User: The target is a carrier domain-containing protein from Pseudomonadota, possibly just one domain of it. Its site spans helices and loops, mixing hydrophobic side chains with acidic ones.

Target: MDTRHTLRELLRQELDLGARADALADDTPLLGAVPELDSMAVIAVITALEEQFGLTLEDADIDGSTFATFGSLHQFITEHLAG

Starting minibinder, 83 residues: SRRLRELRKLLENARLARRFLQGHLANSQRALHDTQTGPAAGTPAGKARIKELKDAIEWIHRQLEKVNKLEAETKAAIARVAN

This is the structural model for those sequences.
Amino acid sequence: MDTRHTLRELLRQELDLGARADALADDTPLLGAVPELDSMAVIAVITALEEQFGLTLEDADIDGSTFATFGSLHQFITEHLAG
Amino acid sequence: SRRLRELRKLLENARLARRFLQGHLANSQRALHDTQTGPAAGTPAGKARIKELKDAIEWIHRQLEKVNKLEAETKAAIARVAN
């Protein structure tokens, strides 16, 4: 329902951010800026996105800016839910 | 089997993570080149940005090494379960 809230909670849980997740805004950098979001964490987040949002991700859907910020990740999710 | 299905999903998601990291690497490399050849390159701000980008590129390379290792290990695990 509230995709931004759901994504914030997903990141809070997968990355163990606690209260820091409350500060996630659209312009908050993620990949390379959040130390917890390393290669293993990206894999875990992808898995959680597919399960939580019912997504099936394909190679063609992926580009290098998806994990750049909270906002770009949120936009990626909303675009895939809308089809 | 369930273990085999889980390993194959892990491998698929590791490959997706690698594509995110490769895209991020390409974007960072482009930004580094643009900063190095741009008007700010000799300024204190430009030099700080260049260092920041070089550090980020090194970090991304380390993450790609970890993903490559995970892919190899996962493929080996699949082969053992399948045989």
């Amino acid at each position: 329902m509230d995709t931004r809230h759901t994504l914030r909670e997903l990141l809070r849980q997968e990355l163990d951010l606690g209260a820091r997740a409350d500060a996630l805004a659209d312009d908050t950098p993620l990949l390379g800026a959040v130390p917890e979001l390393d290669s293993m964490a990206v894999i875990a987040v992808i898995t959680a996105l597919e399960e939580q949002f019912g997504l099936t991700l394909e190679d063609a859907d992926i580009d290098g800016s998806t994990f750049a910020t909270f906002g770009s990740l949120h936009q990626f999710i909303t675009e895939h839910l809308a089809g | 089997s369930r273990r085999l299905r889980e390993l194959r999903k892990l491998l698929e998601n590791a490959r997706l993570a690698r594509r995110f990291l490769q895209g991020h690497l390409a974007n960072s490399q482009r930004a580094l080149h643009d900063t190095q050849t741009g008007p700010a390159a000799g300024t204190p701000a430009g030099k700080a940005r260049i260092k920041e980008l070089k550090d980020a590129i090194e970090w991304i390379h380390r993450q790609l090494e970890k993903v490559n290792k995970l892919e190899a290990e996962t493929k080996a695990a699949i082969a053992r379960v399948a045989n």

How do they meet?

Advisor: All structures and mutation effects here are computed, not measured. The binder's first helix lays L16, A17 and F20 against hydrophobic target residues, while its K9 and R19 form salt bridges with target E50 and D59. Its second helix contributes W59, Q63 and L70.

User: Does the binder mutation A14V raise, lower or preserve binding?

Advisor: It raises predicted binding. In the first helix, alanine only grazes target I43, whereas valine rests against it, probably burying more hydrophobic surface. This design becomes the running best.

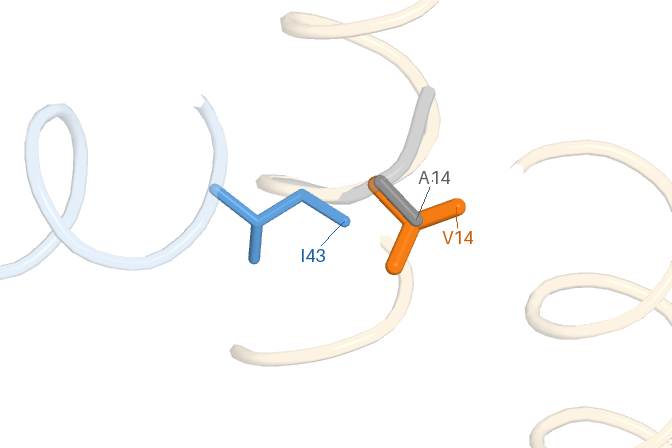
A14V beside target I43, with the old side chain gray, the new one orange and target residues blue. In every panel, a dashed line is a polar contact in that particular model; the text follows the consensus of the predictions, so the two can differ.

User: What happens to affinity when G23R is introduced?

Advisor: Predicted affinity falls sharply. The first-helix glycine lightly brushes target G64, and with arginine this design has no reliable pose from which to read a cause. Glycine stays.

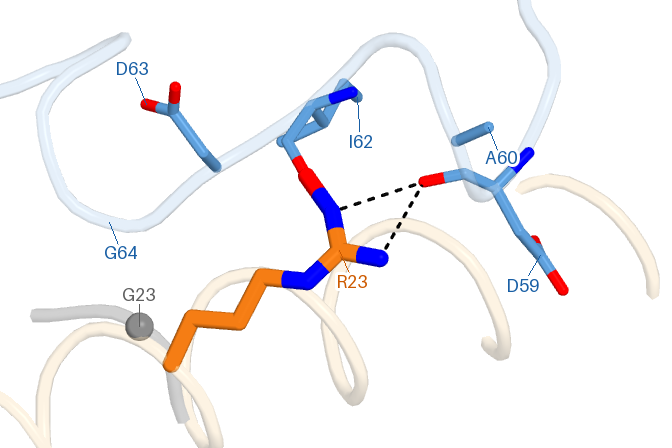
G23R with target D59, A60, I62, D63 and G64.

User: Does A17I make this a weaker binder?

Advisor: Yes, much weaker in the prediction. A17, on the first helix, nestles against target V42 and I43. Isoleucine yields no dependable complex, perhaps because the space is too tight, and is dropped.

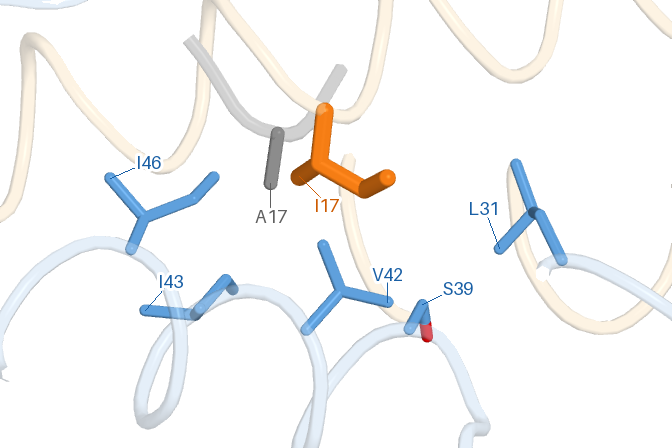
A17I among target L31, S39, V42, I43 and I46.

User: Is it true that Q63E leaves binding unaffected?

Advisor: No, binding is predicted to rise. Like glutamine, this second-helix glutamate hydrogen-bonds to the side chain and backbone of target S39, and binder L21 now touches S39 too. A charged acceptor may strengthen those bonds enough to offset repulsion from nearby target D38. Q63E joins the running best.

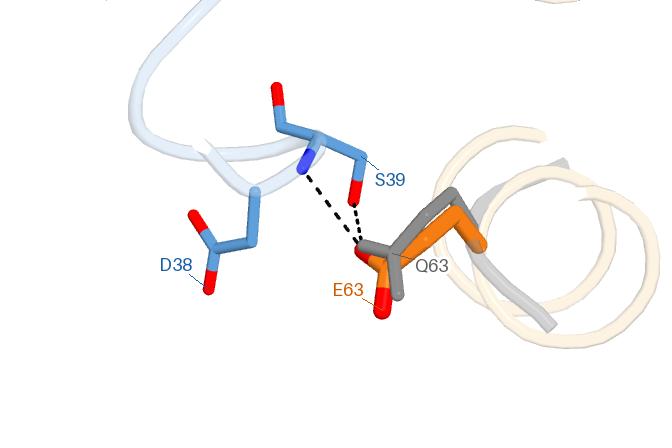
Q63E beside target D38 and S39.

User: Determine whether binding rises after V14W.

Advisor: No, modelled binding falls steeply. Valine fits against target I43, but with tryptophan the binder cannot be placed with confidence, suggesting that the ring is too bulky. Valine stays.

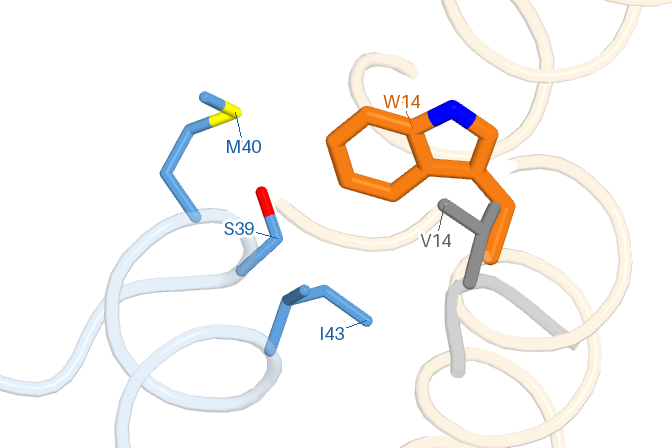
V14W near target S39, M40 and I43.

User: Does N13Y raise, lower or preserve binding?

Advisor: It lowers predicted binding. The first-helix asparagine touches target I46 and hydrogen-bonds to T47. Tyrosine lies against target I46, T47 and E50, bonding to E50 instead. The broader contact does not explain the loss, and the mutation is discarded.

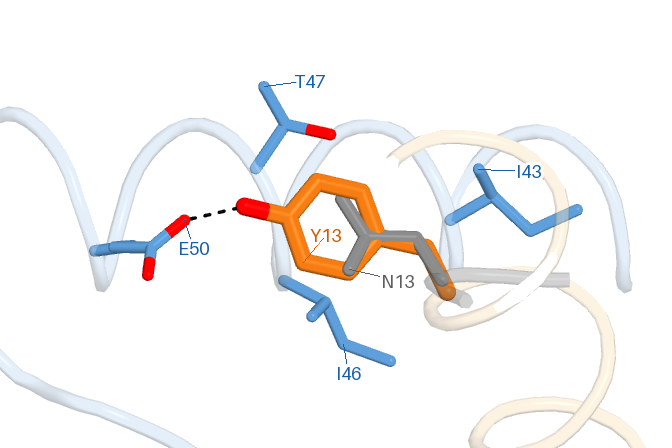
N13Y with target I43, I46, T47 and E50.

User: What happens to affinity with G23R on the current running best?

Advisor: Predicted affinity rises. Where glycine only skimmed target G64, arginine lies along target D59 and hydrogen-bonds to its backbone. The binder shifts: its N13 and L16 reach target I43, and its V14 meets target M40. Binder K9 loses its salt bridge to target E50, and N13 leaves target I46 and T47.

Only Q63E separates this design from the earlier G23R design, so the arginine's effect appears to depend on that background. G23R is carried forward.

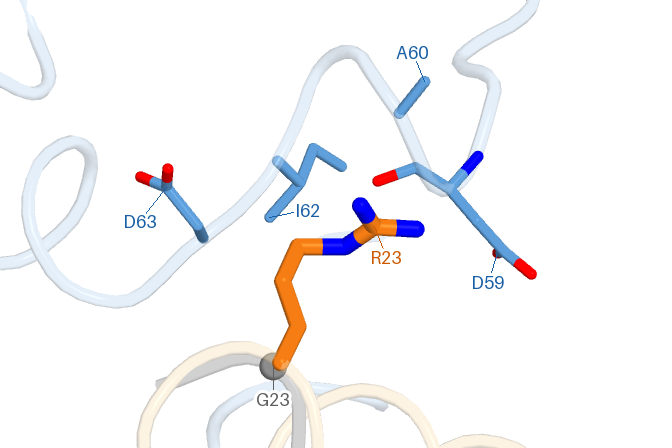
G23R near target D59, A60, I62 and D63, with the old binder laid onto the new pose.

User: Does F20Q weaken the binder?

Advisor: Yes, it is predicted to be far weaker. From the first helix, F20 contacts target L31, V42, I62, D63 and G64. Glutamine gives no trustworthy pose, probably because a smaller, polar group cannot replace the ring on this patch. F20 stays.

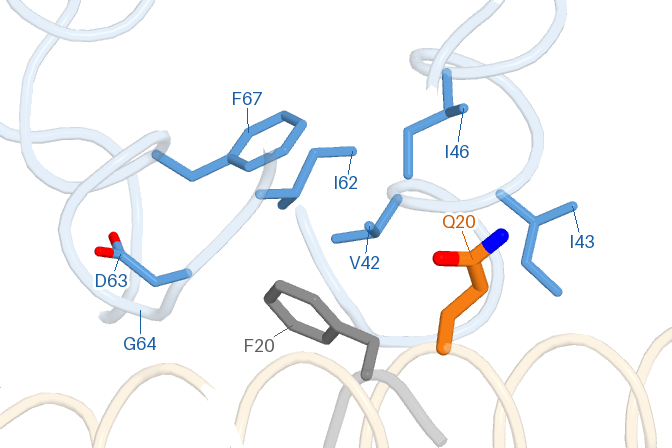
F20Q among target residues including V42, I62, D63 and G64.

User: Is it true that N68F leaves binding unaffected?

Advisor: Yes, computed binding is essentially unchanged. Neither residue at this second-helix position keeps in contact with the target. The running best retains asparagine.

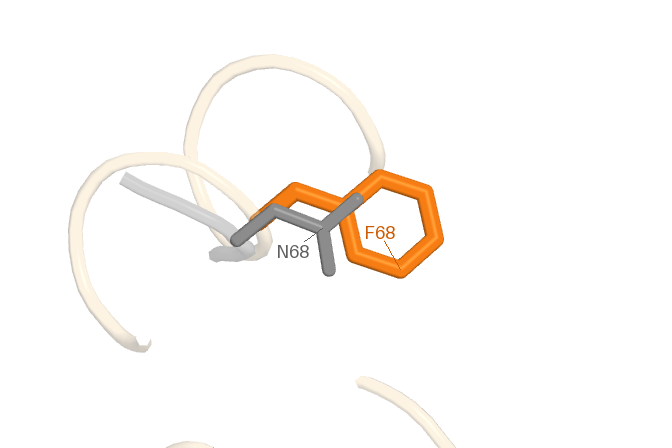
N68F, with no target residue close enough to draw.

User: Determine whether binding rises after V14N/E63P.

Advisor: No, predicted binding plunges, and no reliable pose emerges. Binder V14 had rested on target M40, and E63 had bonded to target S39. Asparagine is more polar than valine, while proline lacks glutamate's carboxylate and can disrupt a helix. Either could be responsible, and neither is kept.

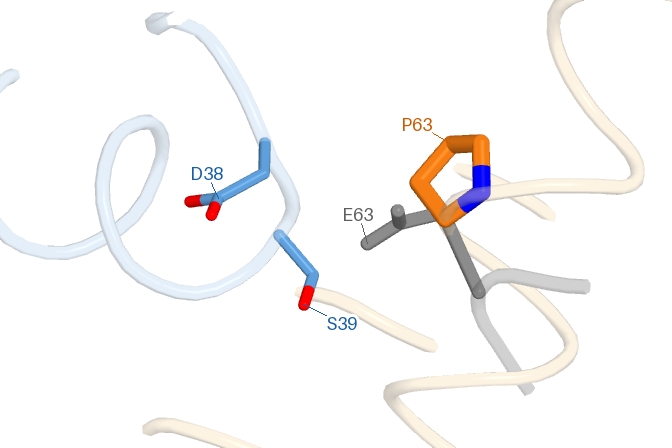
E63P beside target D38 and S39.

User: Does R23M raise, lower or preserve binding?

Advisor: It greatly lowers predicted binding. Methionine touches target D63 and G64 but cannot supply arginine's hydrogen bond to the D59 backbone. The binder regains its earlier contacts with target I46, T47 and E50 and loses the newer ones with M40 and I43. R23 stays.

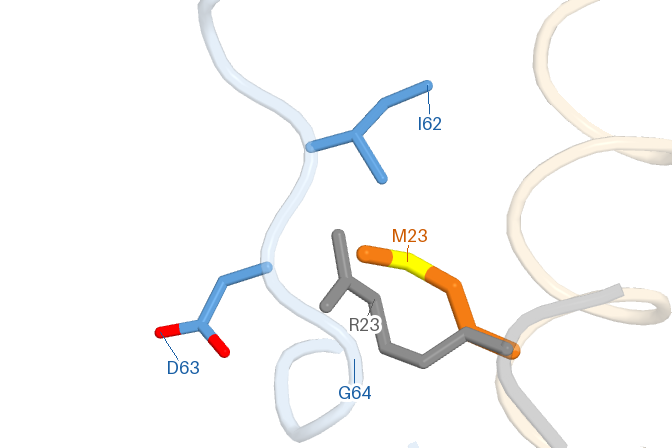
R23M near target I62, D63 and G64, with the old binder laid onto the new pose.

User: What happens to affinity with L16Q?

Advisor: Modelled affinity drops a long way. Glutamine still touches target I43 from the first helix, as leucine did, but the pose moves. Binder N13, V14 and A17 lose target I43, M40 and S39 respectively, while binder F20 and H24 find new partners. Leucine's hydrophobicity may help seat the helix, and it is retained.

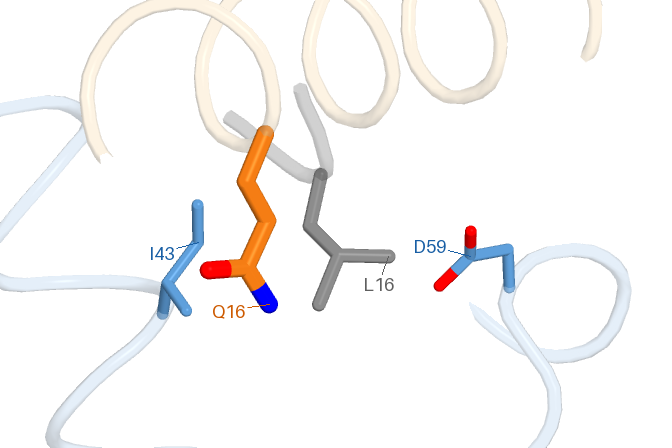
L16Q with target I43 and D59.

User: Does R23L make a weaker binder?

Advisor: Yes, a far weaker one is predicted. Like methionine, leucine trades target D59 for D63 and G64, and the earlier contacts return. Both results suggest that arginine's hydrogen bond holds the shifted pose. The running best is unchanged.

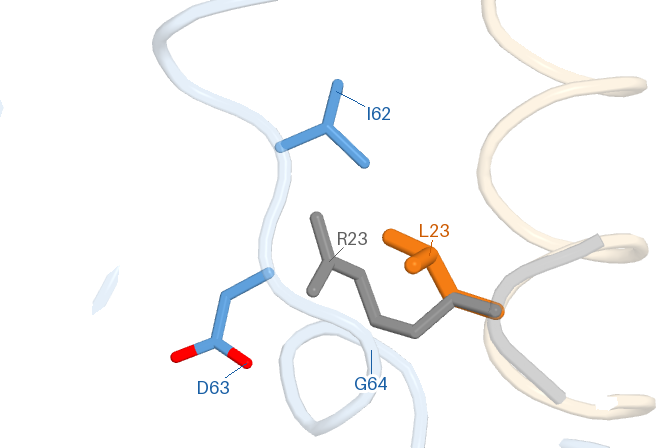
R23L near target I62, D63 and G64, with the old binder laid onto the new pose.

User: Is binding unaffected by N13R/L64F?

Advisor: No, it is expected to rise. Arginine sits against target I43 as asparagine did, and binder position 64, on the second helix, has no lasting target contact before or after. The contacts do not explain the gain, and neither mutation can be credited alone. Both enter the running best.

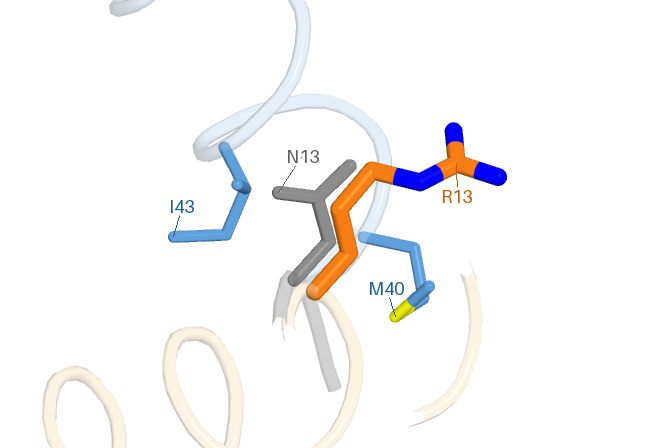
N13R near target M40 and I43.

User: Determine whether binding rises after E63S.

Advisor: No, it falls in the prediction. Glutamate touches target D38 and S39 and hydrogen-bonds to S39, whereas serine, probably too short, makes no stable contact. Relieving the repulsion from D38 apparently does not compensate, so E63 stays.

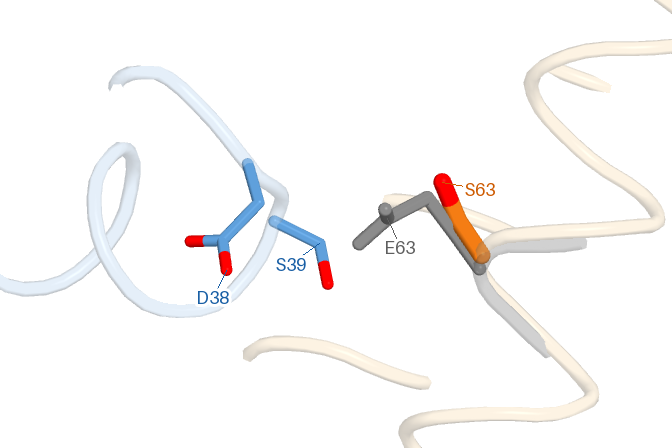
E63S beside target D38 and S39.

User: Does R19F raise, lower or preserve binding?

Advisor: It lowers predicted binding severely. The first-helix arginine forms a salt bridge with target D59. Phenylalanine leaves the pose uncertain, plausibly because that charge pairing is gone. R19 is kept.

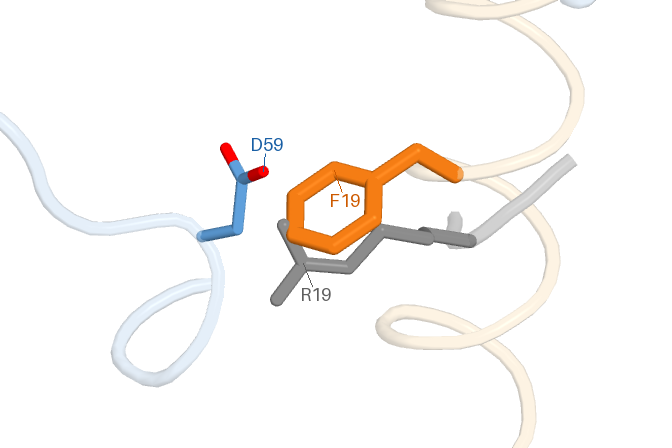
R19F beside target D59.

User: Which design is best overall?

Advisor: N13R/A14V/G23R/Q63E/L64F, which is predicted to bind far better than the start.

Its sequence: SRRLRELRKLLERVRLARRFLQRHLANSQRALHDTQTGPAAGTPAGKARIKELKDAIEWIHREFEKVNKLEAETKAAIARVAN

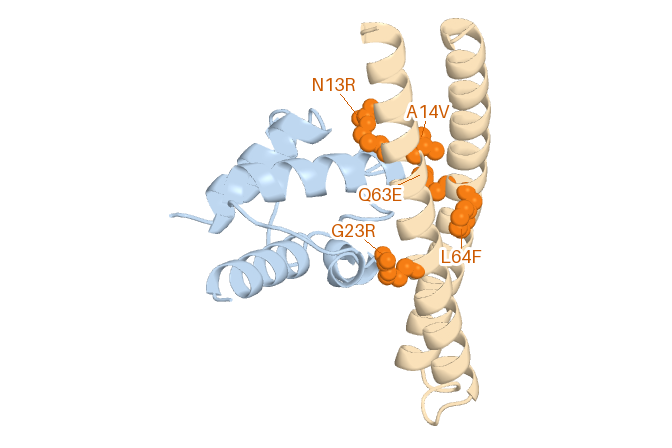
The final complex, with the target pale blue, the binder pale orange and side chains that differ from the start as orange spheres.

User: What does this target want from a binder?

Advisor: The predictions favor a closely fitted hydrophobic face on the binder's first helix: a modest valine at 14 against target M40, leucine at 16 against target I43, a small alanine at 17, and phenylalanine at 20 against target L31 and V42. Beside that face, they favor arginines at 19 and 23 to engage target D59 through its charge and its backbone, although R23 helps only in the design that already has E63.

On the second helix, they favor glutamate at 63, long enough to hydrogen-bond to target S39. Binder W59 and L70 add packing and K66 pairs with target D38, though these positions are untested.

The changes to avoid, according to the predictions, are tryptophan's bulk at 14, isoleucine's at 17, polar replacements at 16 or 20, hydrophobic replacements at 19 or 23, and a short side chain at 63.